Q: A phenylalanine on a strand of Helicobacter pylori small ribosomal subunit protein uS9 is the landmark of the site I'm looking at, and my binder is an antibody Fv.

The target is: MRKIYATGKRKTAIAKVWLTPGKGGLSINEQSLNQWLGGHEAIKMKVMQPLLLTKQEQSVDIKAVVFGGGYSAQAEALRHGISKALNAYDIAFRAILKPKGLLTRDSRVVERKKYGKRKARRSPQFSKR

The starting Fv is: VH: QVQLQESGPGLVKPSETLSLTCTVSGFSGTNNLIHWVRQAPGKGLEWLGVISSAGEKDYNTPFTSRLTISVDTSKNQFSLKLSSVTAADTAVYYCARQRGNTFVHWGQGTLVTVSS VL: EIVLTQSPDFQSVTPKEKVTITCRASQSVYGRLHWYQQKPDQSPKLLIKHAKTLQSGIPSRFSGSGSGTDFTLTINSLEAEDAATYYCQQYYDSPWTFGQGTKLEIK

Backbone model:
Amino acid sequence: MRKIYATGKRKTAIAKVWLTPGKGGLSINEQSLNQWLGGHEAIKMKVMQPLLLTKQEQSVDIKAVVFGGGYSAQAEALRHGISKALNAYDIAFRAILKPKGLLTRDSRVVERKKYGKRKARRSPQFSKR
Amino acid sequence: QVQLQESGPGLVKPSETLSLTCTVSGFSGTNNLIHWVRQAPGKGLEWLGVISSAGEKDYNTPFTSRLTISVDTSKNQFSLKLSSVTAADTAVYYCARQRGNTFVHWGQGTLVTVSS
Amino acid sequence: EIVLTQSPDFQSVTPKEKVTITCRASQSVYGRLHWYQQKPDQSPKLLIKHAKTLQSGIPSRFSGSGSGTDFTLTINSLEAEDAATYYCQQYYDSPWTFGQGTKLEIK
């Protein structure tokens, strides 16, 4: 049975992620997701996003250890680490994860850089608008 | 039973470097998260930073220019160096092991005095 | 950084009394707050984790409550061995910070 290790990072937050085939187990710092959230429900979807996009939320088991940075940065580090683990687990998930910027450390930066075709540049006609 | 023991010189001169070691024994293997916390005499607790056994770390922001935390995994030893010390750095220094999100295991602490 | 302000700084108490110590955070830490006890010349000892959960091995006379910015540690019937300094600690944002401490002495 294949075990995938990946790290995710955001600012100074670090998430160490272990992924195996399974039935949707998710442990963060020896806690369930709901225990780890501690009532901060707005962050839940950040952590779950890569699993939901790839439809793997009940097909893999994940253990994670997260530390450093603040809680929001930790949630984003987890998202990044889980996305990288899913990409390594099945390369077909890359087509789902990469356009959302989930395979880079700061997904907002990736979306801006991918515009490179357009609009803005060495095409002189672009500036007539 | 996990045990942590701080060691190092008890006296350091101003402007020099404070150097401490935390030895972790009694074992959970090689996946430790070790925090450094200090307490000036008669004062409260101050978090300095965290390091993993893999050398990944985060520092309390005011200390980022002076503080280095490191690990020697072959000896299960975690080190702290604080440069350019002043009397304000006089404190009891603790290492503590993170489990989940808590500090259940603490060393006994070691007093470091900064004095001429 | 998140500042934790405890009240009172000091309290002289009689055994069997109920003692309440408060901790106020400068911004919401949700439920991400611990309480520690520290006796003279000893390391801190975890009492309450996640604002309300009693740590294993801690007497049931200790309890924690609160969320957001306002938290309370309660000792329902003080014992002589509870003379110590008590600290709240937030783990919501880096740097992790502690309150200034509340010292309890026995009359």

How do they meet?

A: The structures and outcomes here all come from computation, with no affinity ever measured. Numbering runs sequentially along each chain, not by an antibody scheme. Heavy-chain Leu33, Val50, Ser52 and Glu56 surround that landmark, target Phe67, while the light chain covers target His40 and Gly69 to Tyr71. Each design is compared with the baseline, the best one so far.

Q: Does heavy-chain Asn101Ile improve recognition of the target?

A: No, predicted recognition worsens sharply. In CDR-H3, Asn101 hydrogen-bonds to target Asn29 and Gln31. Isoleucine's side chain cannot do that, which may be why the Fv no longer finds a reliable placement.

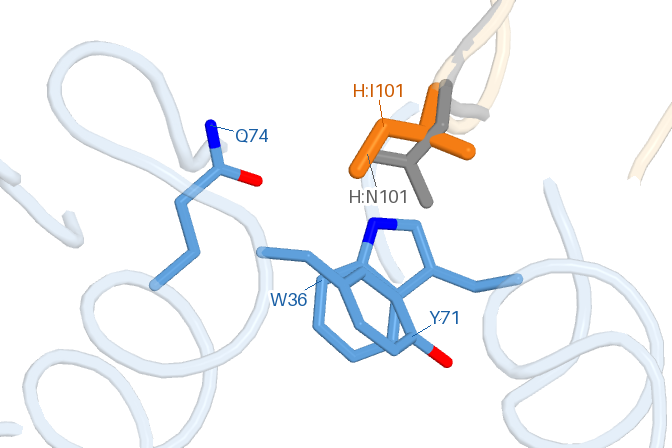
Heavy-chain Asn101Ile, with the old binder overlaid on the new pose, shows the old side chain in gray, the new in orange, and target Trp36, Tyr71 and Gln74 in blue. Dashes in these pictures mark polar contacts in a single prediction; the text follows the consensus of the predictions, so the two can differ.

Q: Is heavy-chain Ala54Asp something I'd regret ordering?

A: No, it slightly improves predicted binding. Alanine in CDR-H2 only grazes target Lys16, whereas aspartate forms a salt bridge with it. Heavy-chain Glu56 switches its own bridge from Lys16 to target Lys9, so both lysines have an acidic partner. This becomes the baseline.

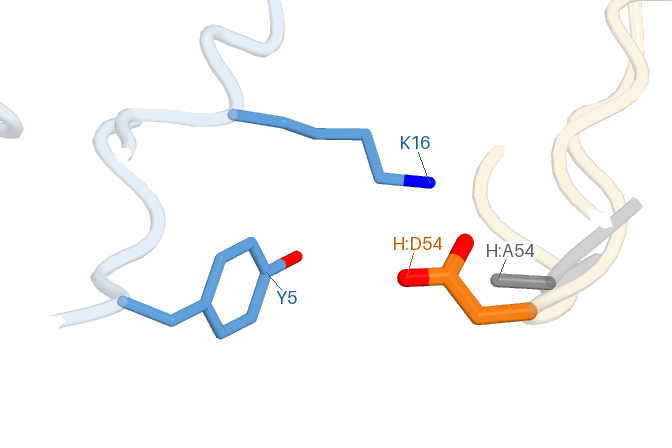
Heavy-chain Ala54Asp is shown with target Tyr5 and Lys16.

Q: Does the heavy-chain Lys57Thr design bind more tightly than the baseline?

A: No, modelled binding is essentially unchanged. This CDR-H2 lysine only brushes target Thr12 and Ile14, and threonine brushes just Ile14, so little seems at stake. The swap is set aside.

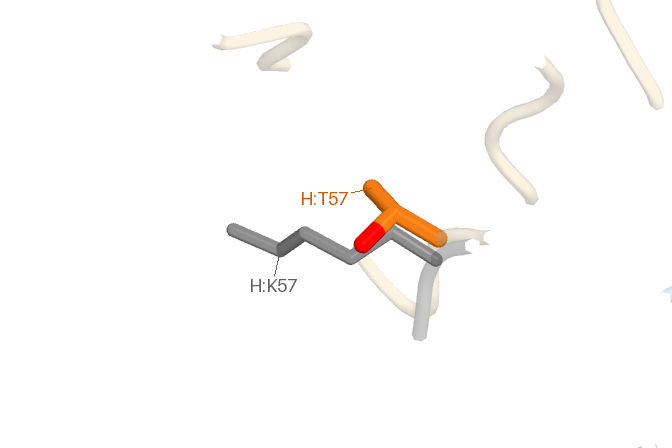
Heavy-chain Lys57Thr has no target residue close enough to draw.

Q: Gain, loss or no change from light-chain Tyr30Leu + Arg32Tyr?

A: A predicted loss. In CDR-L1, Tyr30 rests against target His40, while leucine finds no lasting contact. Tyr32 touches target His40 and Tyr71 but lacks arginine's hydrogen bond to the target Trp36 backbone. The pose shifts, and either swap could be responsible.

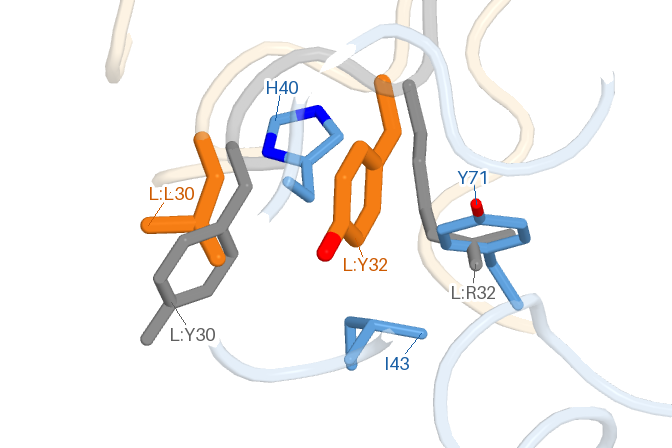
Light-chain Tyr30Leu + Arg32Tyr appears with target His40, Ile43 and Tyr71, the old binder overlaid on the new pose.

Q: Does heavy-chain Ser52Phe + Glu56Leu favour binding or disfavour it?

A: Neither, the prediction suggests. Phe52 keeps serine's contact with target Phe67 and adds Lys16 and Val65. Leu56 still lies against target Ile14 and Phe67 but gives up the Lys9 salt bridge. Extra packing may offset the lost charge pair, and the baseline stands.

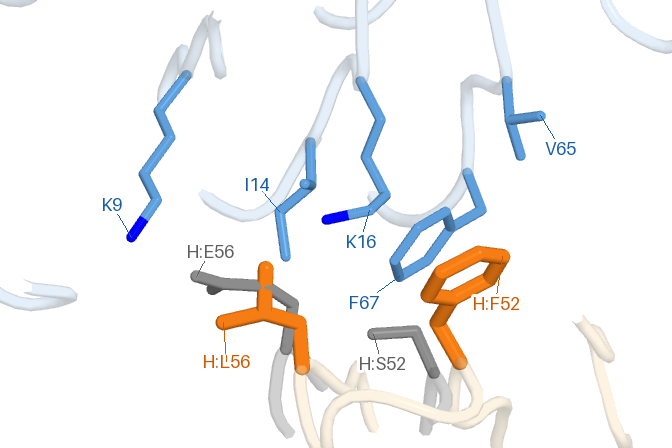
Heavy-chain Ser52Phe + Glu56Leu is shown with target Lys9, Ile14, Lys16, Val65 and Phe67.

Q: Does heavy-chain Val50Tyr confer better recognition?

A: No, computed recognition is far worse. Valine in CDR-H2 sits against target Phe67, and tyrosine also reaches Gly68. However, heavy-chain Asp58 loses its hydrogen bond to target Thr12 and its packing on Thr12 and Gly68. The large ring probably crowds out a useful neighbour.

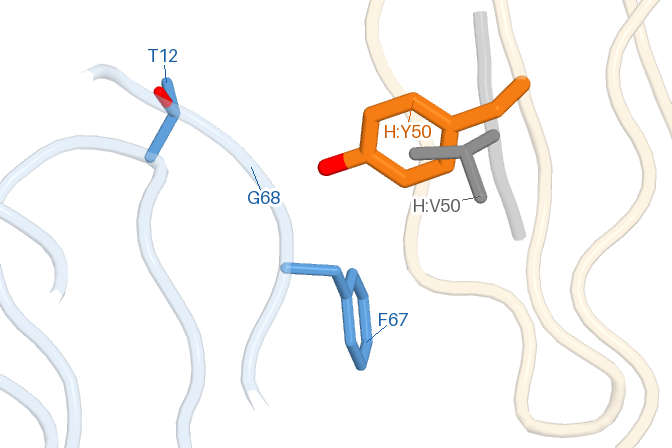
Heavy-chain Val50Tyr is shown with target Thr12, Phe67 and Gly68.

Q: Would I regret ordering heavy-chain Ser52Ile + Gly100His?

A: Not really; predicted binding is about the same. Ile52 adds target Lys16 to the Phe67 contact. In CDR-H3, where glycine hardly meets the target, His100 hydrogen-bonds to target Glu30 and packs against it and Gln31. Heavy-chain Val50 and Asp58 lose contacts, though, perhaps cancelling the benefit. Neither swap is kept.

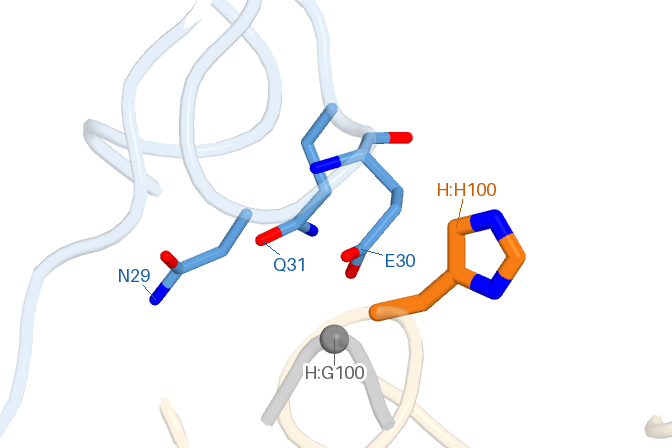
Heavy-chain Gly100His is shown with target Asn29, Glu30 and Gln31.

Q: Does heavy-chain Asp54Ala + Glu56Asp bind more tightly than the baseline?

A: No, binding is predicted to be weaker. Alanine gives up the salt bridge to target Lys16, while Asp56 keeps glutamate's contacts with target Lys9, Ile14 and Phe67. Leaving Lys16 without an acid is a plausible cause, although this design does not separate the swaps.

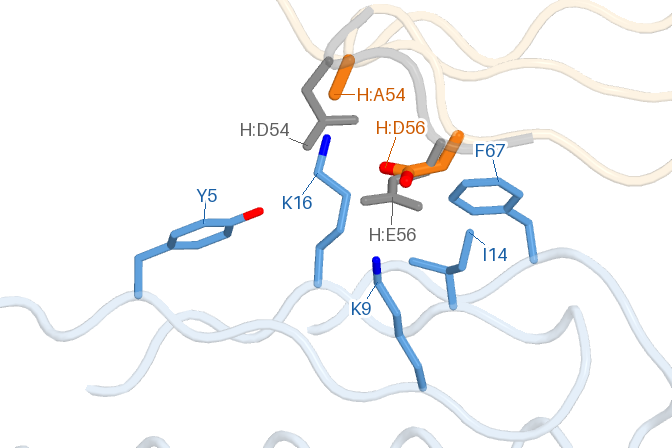
Heavy-chain Asp54Ala + Glu56Asp is shown with target Tyr5, Lys9, Ile14, Lys16 and Phe67.

Q: Gain, loss or no change from heavy-chain Asn101Ser?

A: No change in the prediction, so the baseline stays. Serine loses asparagine's packing against target Asn29 but keeps the hydrogen bond. Given the isoleucine result, this spot seems to suit small polar side chains.

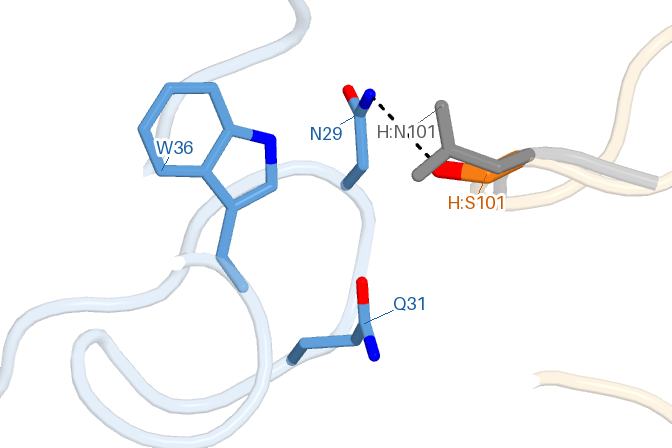
Heavy-chain Asn101Ser is shown with target Asn29, Gln31 and Trp36.

Q: Does light-chain His50Gln favour binding or disfavour it?

A: Neither, as modelled. The CDR-L2 histidine only skims target Gln31 in the baseline, while glutamine hydrogen-bonds to it and to the target Gln35 backbone. Losses elsewhere, including the bond from light-chain Tyr92 to target His40, may balance that. Histidine stays.

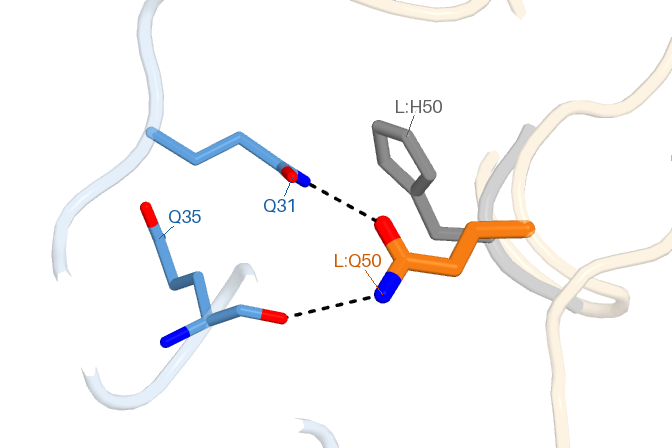
Light-chain His50Gln is shown with target Gln31 and Gln35.

Q: Does heavy-chain Leu33Phe + light-chain Tyr30Ser improve recognition?

A: No, predicted recognition falls steeply. Leu33 in CDR-H1 packs against target Phe67, and Tyr30 against target His40. With one enlarged and the other shrunk, no dependable pose emerges, so there are no new contacts to interpret.

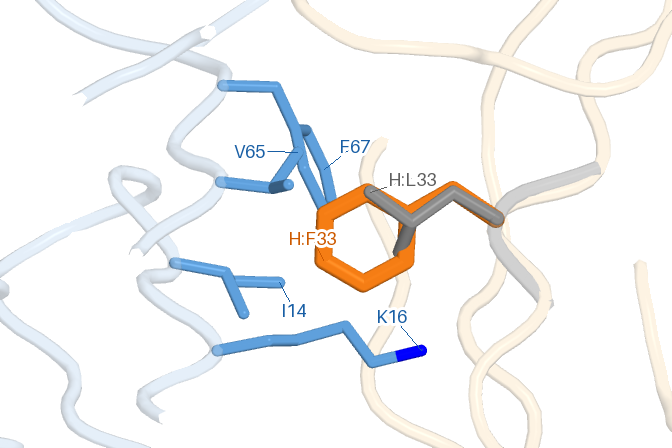
Heavy-chain Leu33Phe appears with target Ile14, Lys16, Val65 and Phe67, the old binder overlaid on the new pose.

Q: Is heavy-chain Asn101Ser + light-chain Arg32His an order I'd regret?

A: No, it improves predicted binding and becomes the baseline. His32 keeps the contact with target Tyr71 and hydrogen-bonds to the backbone of target Leu37 instead of Trp36. Light-chain Gly31 gains a backbone bond to target Gly38, and light-chain Tyr91 meets Tyr71, as though the shorter residue lets the loops settle closer. Ser101 now only grazes target Asn29 and Gln31. Since it is neutral alone, histidine is the likelier source, though the two may cooperate.

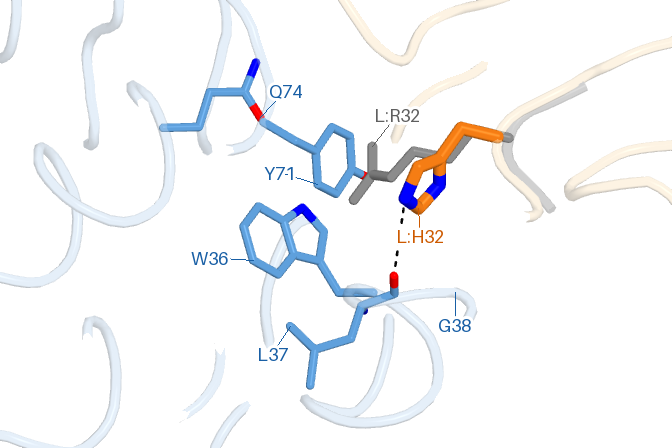
Light-chain Arg32His is shown with target Trp36, Leu37, Gly38, Tyr71 and Gln74.

Q: Does heavy-chain Asp54Trp + light-chain His32Tyr bind more tightly than that baseline?

A: No, modelled binding is much weaker. Tryptophan spreads over target Lys16, Trp18 and Val65 but forfeits the Lys16 salt bridge. Tyrosine touches target His40 and Tyr71 but loses the Leu37 backbone bond, and the pose moves. Bulk seems a poor substitute for these polar links.

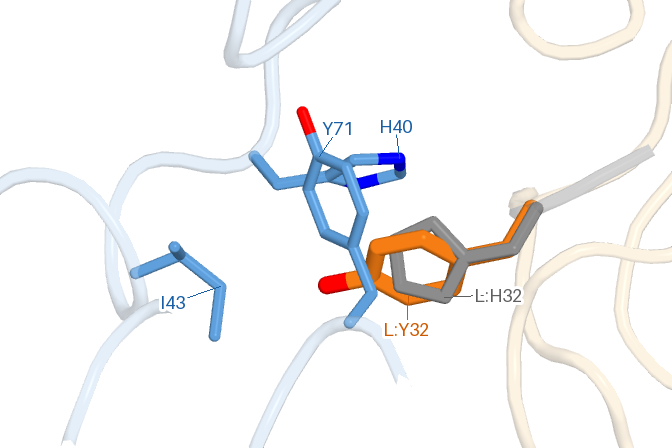
Light-chain His32Tyr appears with target His40, Ile43 and Tyr71, the old binder overlaid on the new pose.

Q: Gain, loss or no change from heavy-chain Leu33Arg + light-chain Tyr91Val?

A: A large predicted loss, with no trustworthy pose. Arginine puts a charge where leucine meets target Phe67, and valine removes the CDR-L3 ring that lies against target Tyr71. Either could undo the packing.

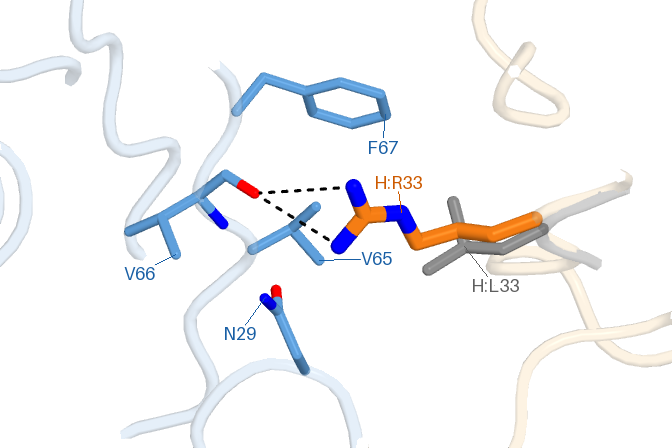
Heavy-chain Leu33Arg appears with target Asn29, Val65, Val66 and Phe67, the old binder overlaid on the new pose.

Q: Does heavy-chain Phe103Leu + light-chain His32Thr favour binding or disfavour it?

A: It strongly disfavours it in the prediction. Threonine keeps target Tyr71 but loses both the packing and the backbone bond at target Leu37, and the Fv shifts. Neither residue at position 103 in CDR-H3 holds a steady target contact, so any effect there is probably indirect, perhaps through loop support.

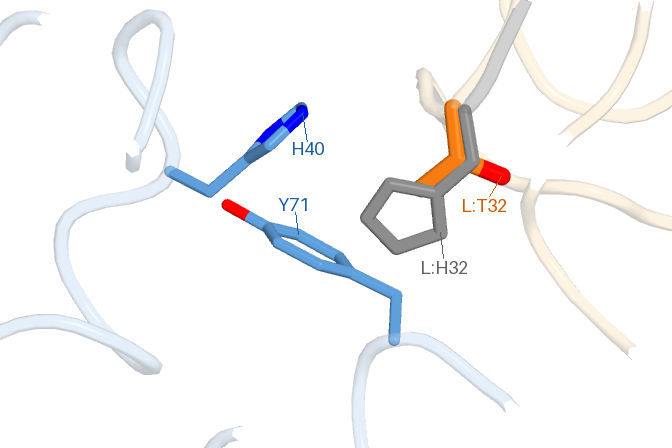
Light-chain His32Thr appears with target His40 and Tyr71, the old binder overlaid on the new pose.

Q: Does heavy-chain Asn31Leu + Glu56Asp confer better recognition?

A: Yes, predicted recognition improves, making this the baseline. Asn31 in CDR-H1 scarcely reaches target Lys16 and Trp18, whereas leucine packs against Lys16 and Val65. Asp56 bridges both target Lys9 and Lys16, where glutamate bridges only Lys9. Heavy-chain Asp54 also gains a hydrogen bond to target Tyr5. Packing and charge pairing may both help, but neither swap is seen alone.

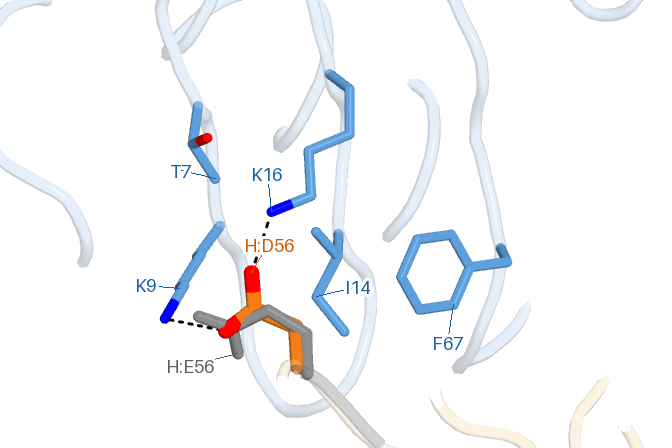
Heavy-chain Glu56Asp is shown with target Thr7, Lys9, Ile14, Lys16 and Phe67.

Q: Would I regret ordering heavy-chain Thr30Asp?

A: Not really; expected binding is unchanged. The CDR-H1 threonine has no stable contact, while aspartate forms a salt bridge with target Lys3 and touches Trp18. Meanwhile heavy-chain Leu31 slips off target Val65 and heavy-chain Asp56 off target Phe67, possibly an even trade. The swap is not kept.

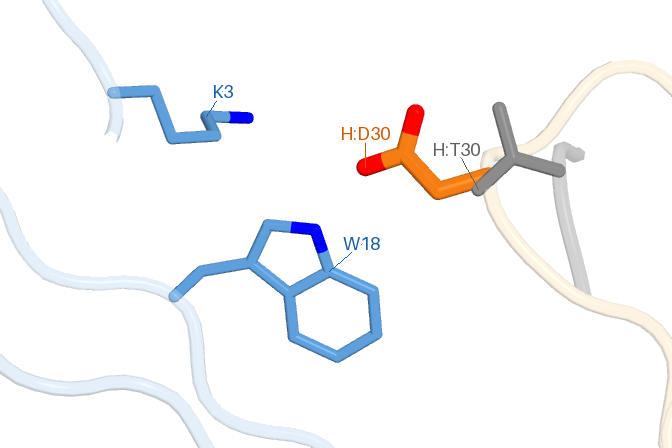
Heavy-chain Thr30Asp is shown with target Lys3 and Trp18.

Q: Which design comes out best overall?

A: The one carrying heavy-chain Asn31Leu + Ala54Asp + Glu56Asp + Asn101Ser and light-chain Arg32His. It is predicted to bind far better than the start, with a confidently modelled interface.

Its sequence is: VH: QVQLQESGPGLVKPSETLSLTCTVSGFSGTLNLIHWVRQAPGKGLEWLGVISSDGDKDYNTPFTSRLTISVDTSKNQFSLKLSSVTAADTAVYYCARQRGSTFVHWGQGTLVTVSS VL: EIVLTQSPDFQSVTPKEKVTITCRASQSVYGHLHWYQQKPDQSPKLLIKHAKTLQSGIPSRFSGSGSGTDFTLTINSLEAEDAATYYCQQYYDSPWTFGQGTKLEIK

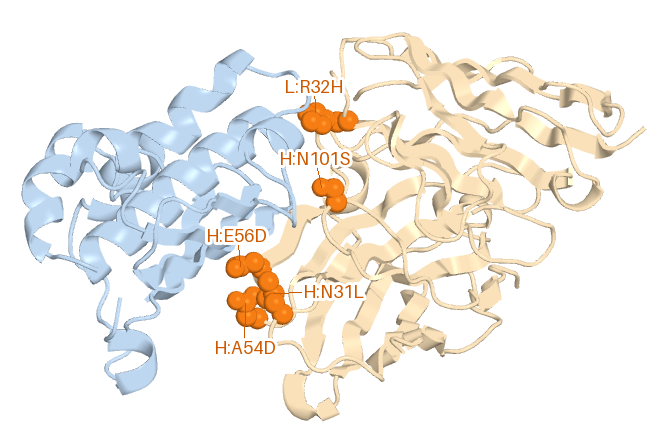
The whole final complex shows the target in pale blue, the binder in pale orange, and side chains that differ from the start as orange spheres.

Q: So what does this target want from a binder?

A: Around target Phe67 and Val65, the predictions favour aliphatic side chains: heavy-chain Leu31, Leu33 and Val50, with room for something larger than serine at position 52. They favour acids at heavy-chain 54 and 56 facing target Lys9 and Lys16, an undisturbed heavy-chain Asp58 at target Thr12, and a small polar residue at heavy-chain 101. On the light chain, they favour His32 bonding to the target backbone, with tyrosines 30, 91 and 92 covering target His40 and Tyr71.

They argue against tyrosine at heavy-chain 50 and isoleucine at heavy-chain 101. On the less certain evidence of paired swaps, they also discourage replacing heavy-chain Leu33 or Asp54, removing light-chain Tyr30 or Tyr91, and putting tyrosine or threonine at light-chain 32. Extra contacts bring little predicted benefit when established ones around Phe67 and Thr12 give way.